Interviewer: The target is a bacterial sulfotransferase domain-containing protein: MAGEIVIVSGLPRSGTSMMMRMLSADGMEVAVDNERKADEDNPCGYYELEQVKQIREDNAWLDELGGKVVKMISMLLFDLPSDRKYKIIFMKRDLNEILASQRVMLQRRGEQAAADNPEMETIFGKHLAEIKKWLGEQPNIEVIYVNYRDILDKPLESAGLVARFLGSGRDAEKMASVVDPSLYRQRSSGQGVVPADKGPERQADESEKEKIEEQLKALGYM

The starting minibinder is: SKAKELEKQIEKLDKEFKKYMDEKSKELKEAKKNAKSKKEKKEAKELYDEIIDYYQNYKIQKFLLQRALAKAKGDDAAADEQFKVWMKDIQFLN

The two are predicted to dock like this:
């Protein structure tokens, strides 16, 4: 009688928000903060629930998520209680693409932090290996790994895999319909990632900017 | 020692961060107050975006140095804790 809890997970910037939009387009109910629930036709990347941050201390809210999907970064998956059942859609993206999107400012210092970038690759690689192993050991968890680039290149095929994983009643064509490769295109095919020009594809999206602004306000700068 | 060198690098990073933010936050407030034309409003938005990007990179650099310091002190558990804290801090930035 407890329904399975559906989780979209991965590293930051691995395409988890794109997957949330796909599931929302199919009509799956997304678990977000109350003031954003009624705005489910807004695809602008605020599929977040603050309670996930405190799952180690308080997990009772999970009992209200049957039939819904929630976004959780991969680090939080280790804290999932074993007495519930989960289907996890784990987003995979080329680690170099993820890291390249985070390091533009490092080059503007006039000194290179190249050793820092390889160190970040090692740190994330270890984490991904650990979470993949841990997920495979959990009898209460089913996992599908979905490649970010495959969604962009072949959205209907990727949506079909997700629909089959989730079970009956999923509409792969609706999921695929919200995939716009021009919004997510990277130039990492043997070259570095080129940040989008000014506009909605800057390094930080509007949701990220809002949270950063809150942090800067708390420090007294805004 | 390596730990002392890393402590100096953290101190330098924090001083540079404070200097940058003190200057740029004032510049942003003034630009927002005085912007009337479409061009001036665009320039204020560009300064805002620059500050946002700068802060993100500062957090990355701060995390890498704090982790390196923990490892230089031989405290792998503290280094692992720095990664956990950093990951949870950025969990809603994508």
């Amino acid at each position: 009688m407890a329904g399975e809890i559906v989780i979209v997970s991965g590293l930051p910037r691995s395409g988890t928000s794109m997957m949330m939009r796909m599931l929302s387009a199919d009509g799956m109910e997304v678990a977000v903060d109350n003031e954003r629930k009624a705005d489910e036709d807004n695809p602008c990347g605020y599929y977040e629930l603050e309670q996930v941050k405190q799952i180690r201390e308080d997990n009772a809210w999970l009992d209200e998520l049957g039939g819904k999907v929630v976004k959780m970064i991969s680090m939080l998956l280790f804290d999932l209680p074993s007495d519930r059942k989960y289907k996890i859609i784990f987003m995979k993206r080329d680690l170099n693409e993820i890291l390249a999107s985070q390091r533009v400012m490092l080059q503007r210092r006039g000194e290179q932090a190249a050793a820092d970038n390889p160190e970040m690759e090692t740190i994330f690689g270890k984490h991904l290996a650990e979470i993949k192993k841990w997920l495979g050991e959990q009898p209460n968890i089913e996992v599908i790994y979905v490649n970010y680039r495959d969604i962009l290149d072949k959205p209907l095929e990727s949506a079909g895999l997700v629909a089959r994983f989730l079970g009956s009643g999923r509409d792969a064509e609706k999921m695929a319909s919200v995939v716009d490769p021009s919004l997510y295109r990277q130039r990492s095919s043997g070259q570095g990632v080129v940040p989008a020009d000014k506009g909605p594809e800057r390094q930080a999206d509007e949701s990220e900017k809002e949270k950063i602004e809150e942090q800067l306000k708390a420090l007294g700068y805004m | 020692s390596k730990a002392k060198e890393l402590e100096k690098q953290i101190e330098k990073l924090d001083k540079e961060f404070k200097k940058y933010m003190d200057e740029k936050s004032k510049e942003l407030k003034e630009a927002k107050k005085n912007a009337k034309s479409k061009k001036e409003k665009k320039e204020a938005k560009e300064l805002y975006d620059e500050i946002i990007d700068y802060y993100q990179n500062y957090k990355i650099q701060k995390f890498l140095l704090q982790r390196a310091l923990a490892k230089a002190k031989g405290d792998d558990a503290a280094a692992d804790e720095q990664f956990k804290v950093w990951m949870k801090d950025i969990q809603f930035l994508n």

Designer: Every structure here is modelled, and every verdict on binding comes from a predicted interface score rather than a measurement.

Interviewer: What does Ile60Val do in the binder's second helix?

Designer: Ile60 has no consistent target contact in the starting design, our first template. The mutant scores below it and is set aside. The prediction cannot place this mutant on the target with confidence, so contacts don't explain why losing a methyl group matters.

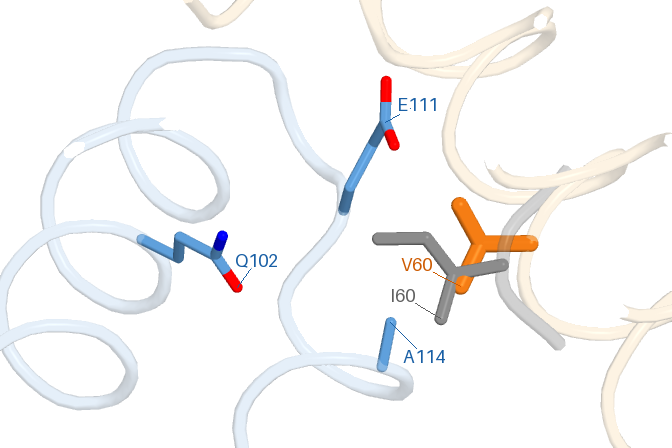
Ile60Val with target Gln102, Glu111 and Ala114, showing the old side chain in gray, the new in orange and target residues in blue. Dashes in these pictures mark polar contacts in a single prediction; a bond that most other predictions lack is treated as absent in the text.

Interviewer: And Phe92Trp, in the binder's terminal loop?

Designer: Phe92 rests against target Lys53 and Lys211. Tryptophan is inferior by the score, so phenylalanine stays. The larger ring trades both lysines for target Glu208, and binder Arg67 loses its salt bridge to target Glu119. The extra bulk may not fit the original site.

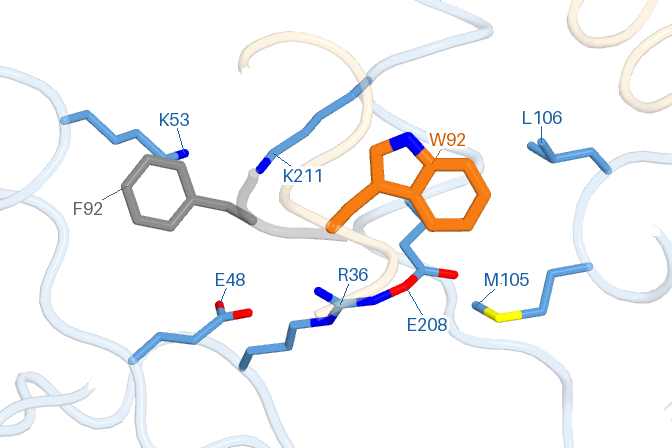
Phe92Trp with target Lys53, Glu208 and Lys211.

Interviewer: What about Glu46Trp, in the second helix?

Designer: Glu46 makes no lasting contact with the target. The mutation is predicted to be deleterious and is dropped. No reliable binding arrangement emerges, which leaves the cause open.

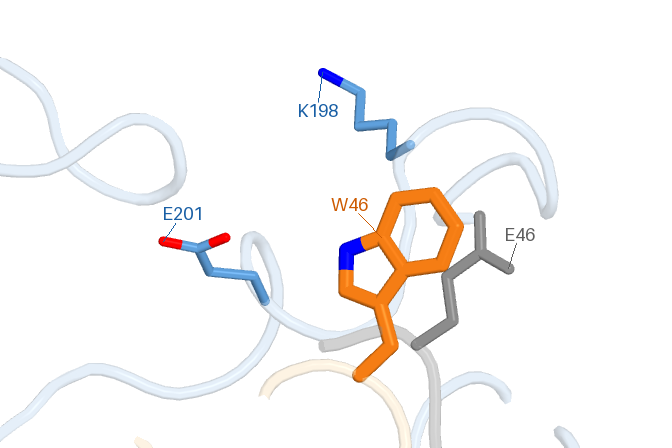
Glu46Trp with target Lys198 and Glu201.

Interviewer: How does Lys88Val fare in the third helix?

Designer: Lys88 touches target Leu76 and sits near the similarly charged target Arg56. This mutant comes out ahead in the prediction and becomes the template. Valine keeps the leucine contact and adds target Lys53, while binder Lys84 gains a salt bridge to target Asp79. Relief of charge repulsion probably contributes.

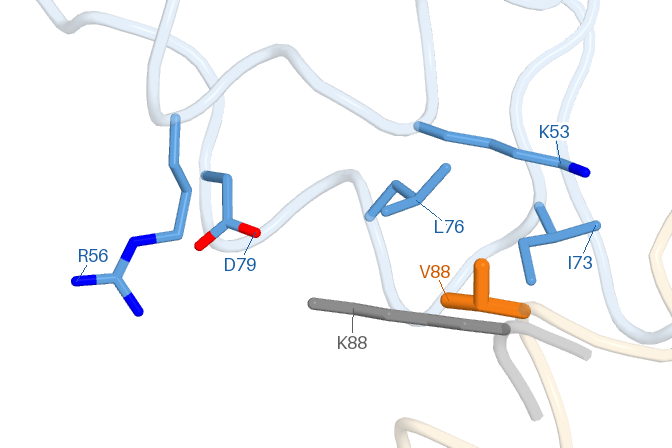
Lys88Val with target Lys53, Arg56, Leu76 and Asp79.

Interviewer: A helical turn away, what happens with Lys84Arg?

Designer: Besides pairing with target Asp79, Lys84 lies against target Met75 and near target Arg56. Arginine is superior by the score and is carried forward. It keeps those relationships and now touches target Arg56, which also forms a salt bridge with binder Glu81. The broad guanidinium group may improve packing while the neighbouring acids offset the repulsion.

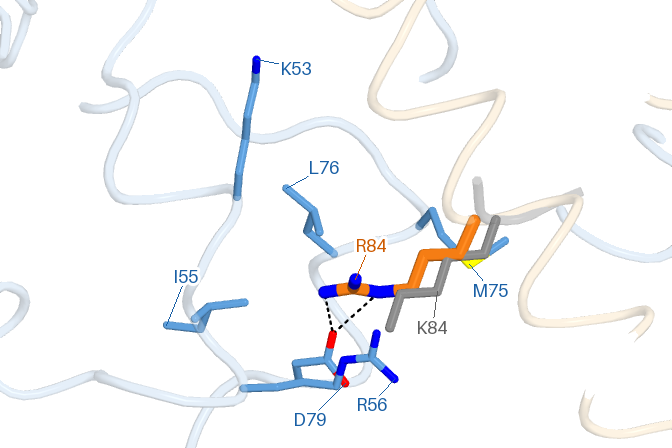
Lys84Arg with target Arg56, Met75 and Asp79.

Interviewer: Back at position 88, what about Val88Phe?

Designer: Val88 sits against target Lys53 and Leu76. The mutant scores below the template, so valine remains. Phenylalanine reaches target Ile73 as well, but the binder shifts, and its Tyr48, Asp89 and Gln91 lose contacts while other residues gain some. The rigid ring seems to fit only by disturbing the wider interface.

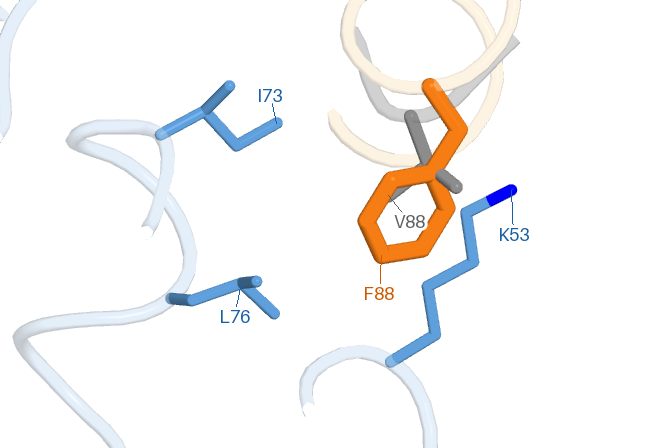
Val88Phe with target Lys53, Ile73 and Leu76.

Interviewer: And Ile90Gln, near the end of that helix?

Designer: Ile90 leans on Pro12 in a target loop. The mutation is predicted to be beneficial and joins the template. Glutamine still touches that proline. Elsewhere, hydrogen bonds form from binder Gln91 to target Glu48 and from binder Ser25 to the backbone of target Met222, though others disappear. The benefit may be indirect, since the local contact doesn't explain it.

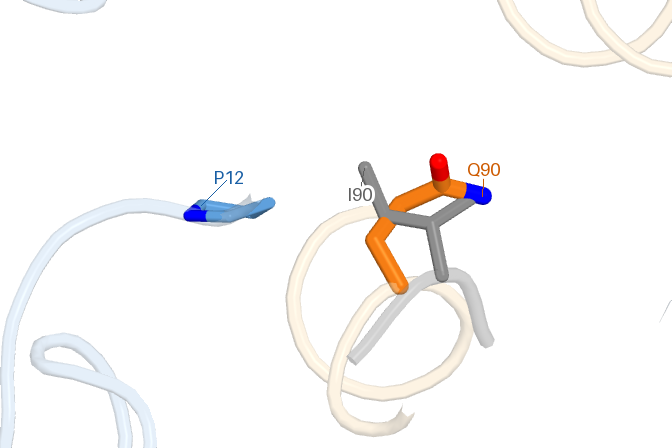
Ile90Gln with target Pro12.

Interviewer: What does removing a hydroxyl with Tyr55Phe do?

Designer: Tyr55, in the second helix, lies along Ile212, Gln215, Leu216 and Leu219 of a target helix. The mutant scores about level with the template, which keeps tyrosine. Phenylalanine covers the same residues, suggesting that the ring does the work on this largely hydrophobic surface.

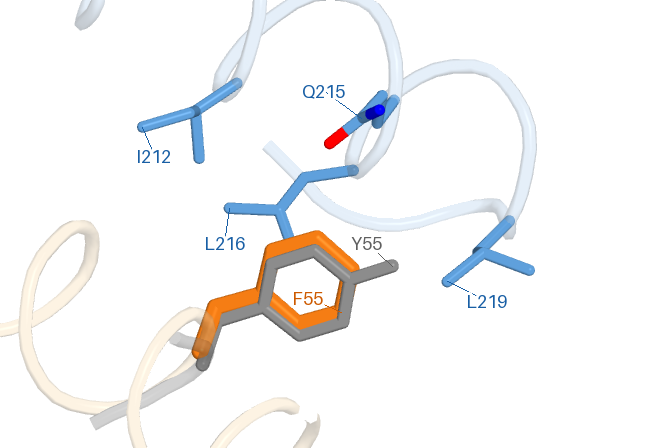
Tyr55Phe with target Ile212, Gln215, Leu216 and Leu219.

Interviewer: How about Val88Met?

Designer: Val88 still contacts target Lys53 and Leu76. The change is predicted to be neutral, and valine is retained. Methionine keeps both partners, and its backbone hydrogen-bonds to that lysine. A longer uncharged side chain can apparently fit, perhaps because it bends where phenylalanine cannot.

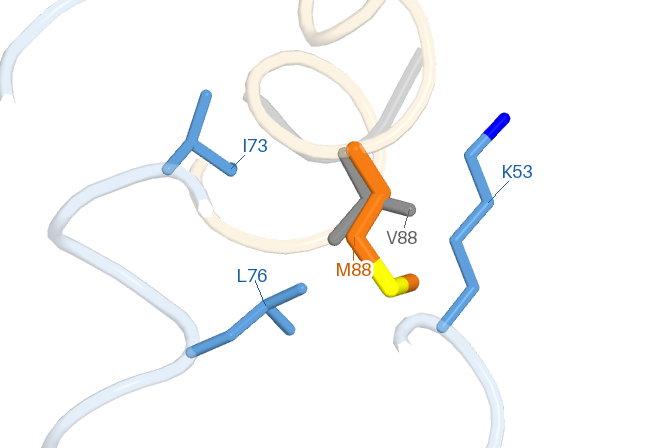
Val88Met with target Lys53, Ile73 and Leu76.

Interviewer: In the first helix, what comes of Gln9Glu?

Designer: Gln9 has no regular partner on the target. The score is essentially unchanged, and the template stands. Glutamate finds no partner either, so the added negative charge probably has little to act on.

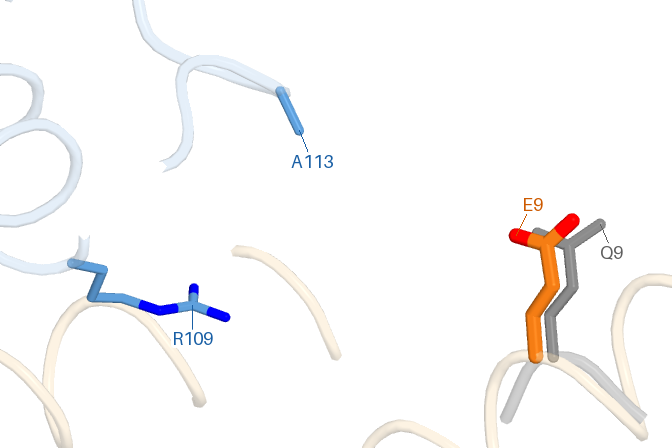
Gln9Glu with target Arg109 and Ala113.

Interviewer: And Lys12His, a turn further along?

Designer: Lys12 also lacks a persistent target contact. The mutant comes out neither ahead nor behind in the prediction and isn't adopted. Histidine is equally unengaged, as one might expect of a position outside the interface.

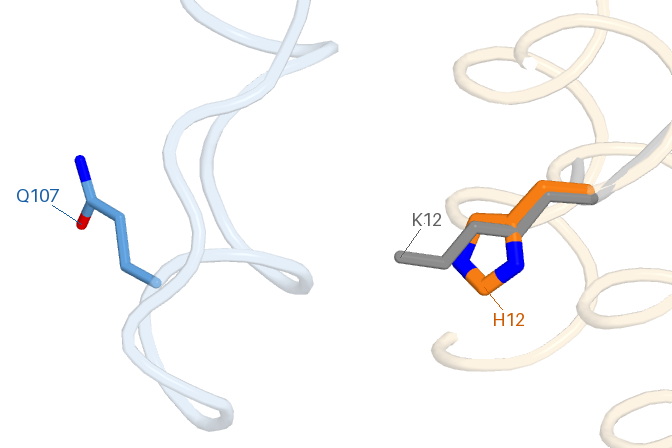
Lys12His with target Gln107.

Interviewer: What about Asn94Tyr, at the binder's C-terminus?

Designer: The backbone of Asn94 hydrogen-bonds to target Glu208 and to the backbone of target Arg13, Ser14 and Gly15. Its side chain bonds to the backbone of target Ser17 and Met18. Tyrosine is predicted to be neutral, so asparagine stays. The binder's backbone bonds survive, while the side-chain bonds give way to new packing against target Met18, Tyr148, Pro200 and Ala204. Those gains and losses plausibly cancel.

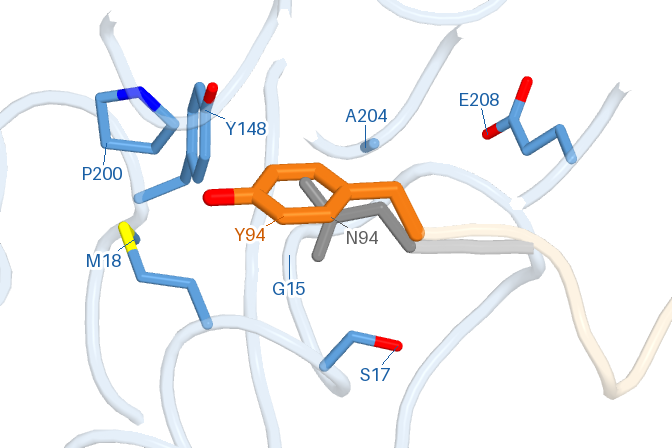
Asn94Tyr with target Gly15, Ser17, Met18, Tyr148, Pro200 and Ala204.

Interviewer: How does Asp89Leu do in the third helix?

Designer: The side chain of Asp89 hydrogen-bonds to target Gln215. Leucine comes out behind in the prediction and is discarded. It bonds to that glutamine only through its backbone, and binder Ser25, Gln91 and Asn94 lose hydrogen bonding too. The carboxylate may help hold this end of the binder in position.

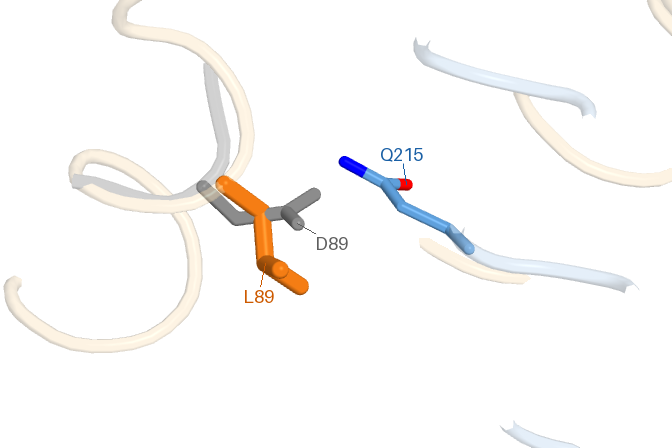
Asp89Leu with target Gln215.

Interviewer: And Leu65Arg, in the second helix?

Designer: Leu65 doesn't consistently meet the target. The mutant is comparable by the score, leaving the template as it is. Arginine makes no stable contact either, which probably explains the tolerance, although hydrogen bonds rearrange around binder Asn94.

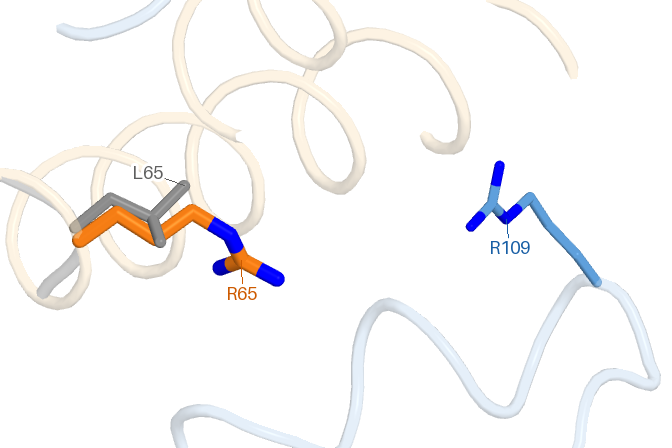
Leu65Arg with target Arg109.

Interviewer: What happens with Lys59Gln, in the same helix?

Designer: Lys59 donates a hydrogen bond to target Gln215. Glutamine is inferior by the score, so lysine is kept. The shorter side chain only grazes that residue, suggesting that lysine's reach, and perhaps its charge, matters here.

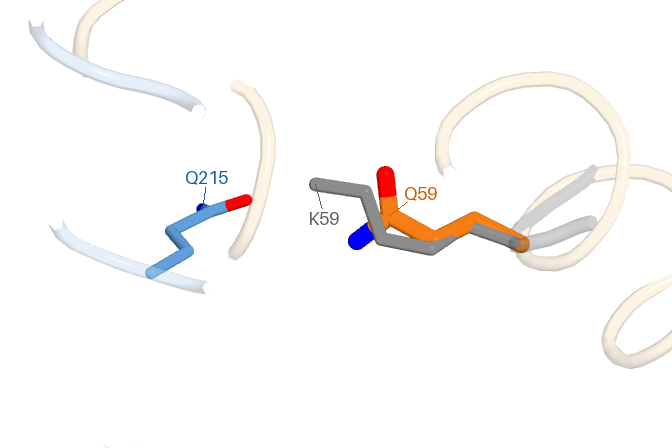
Lys59Gln with target Gln215.

Interviewer: Which design ranks highest overall?

Designer: The template carrying Lys84Arg, Lys88Val and Ile90Gln, which scores far above the start in the prediction: SKAKELEKQIEKLDKEFKKYMDEKSKELKEAKKNAKSKKEKKEAKELYDEIIDYYQNYKIQKFLLQRALAKAKGDDAAADEQFRVWMVDQQFLN

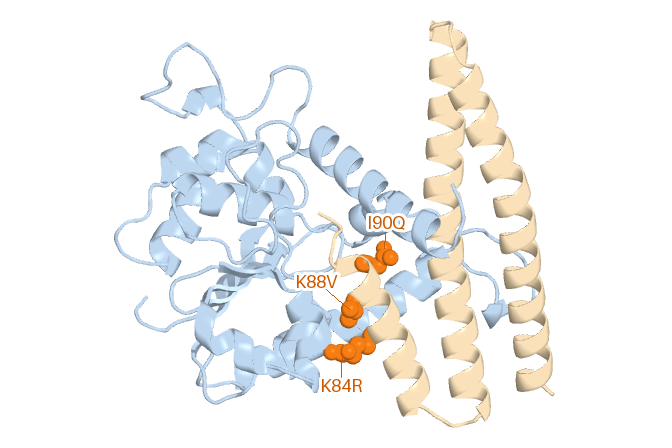
The final complex, with the target pale blue, the binder pale orange and the side chains that differ from the start as orange spheres.

Interviewer: So what does this target want from a binder?

Designer: The predictions favor hydrophobic packing supported by well-placed polar groups. Binder Phe17, Met21, Ile52 and Tyr55 cover the target's stretch from Ile212 to Tyr221, while binder Phe63, Phe83, Trp86 and Met87 cover the patch around target Met75, Met120 and Phe124. Of these binder positions only 55 is varied, and tyrosine and phenylalanine both serve.

Near target Arg56 and Asp79, the predictions favor arginine at binder position 84 and uncharged valine or methionine at 88. They prefer glutamine to isoleucine at 90, and they favor binder Lys59 and Asp89, whose side chains hydrogen-bond to target Gln215. Binder residue 94 holds a target loop through its backbone, as either asparagine or tyrosine.

They disfavor lysine or phenylalanine at binder position 88, tryptophan at 92 and, for unclear reasons, valine at 60 or tryptophan at 46. The mutations at 9, 12 and 65, which lack stable target contacts, make little predicted difference.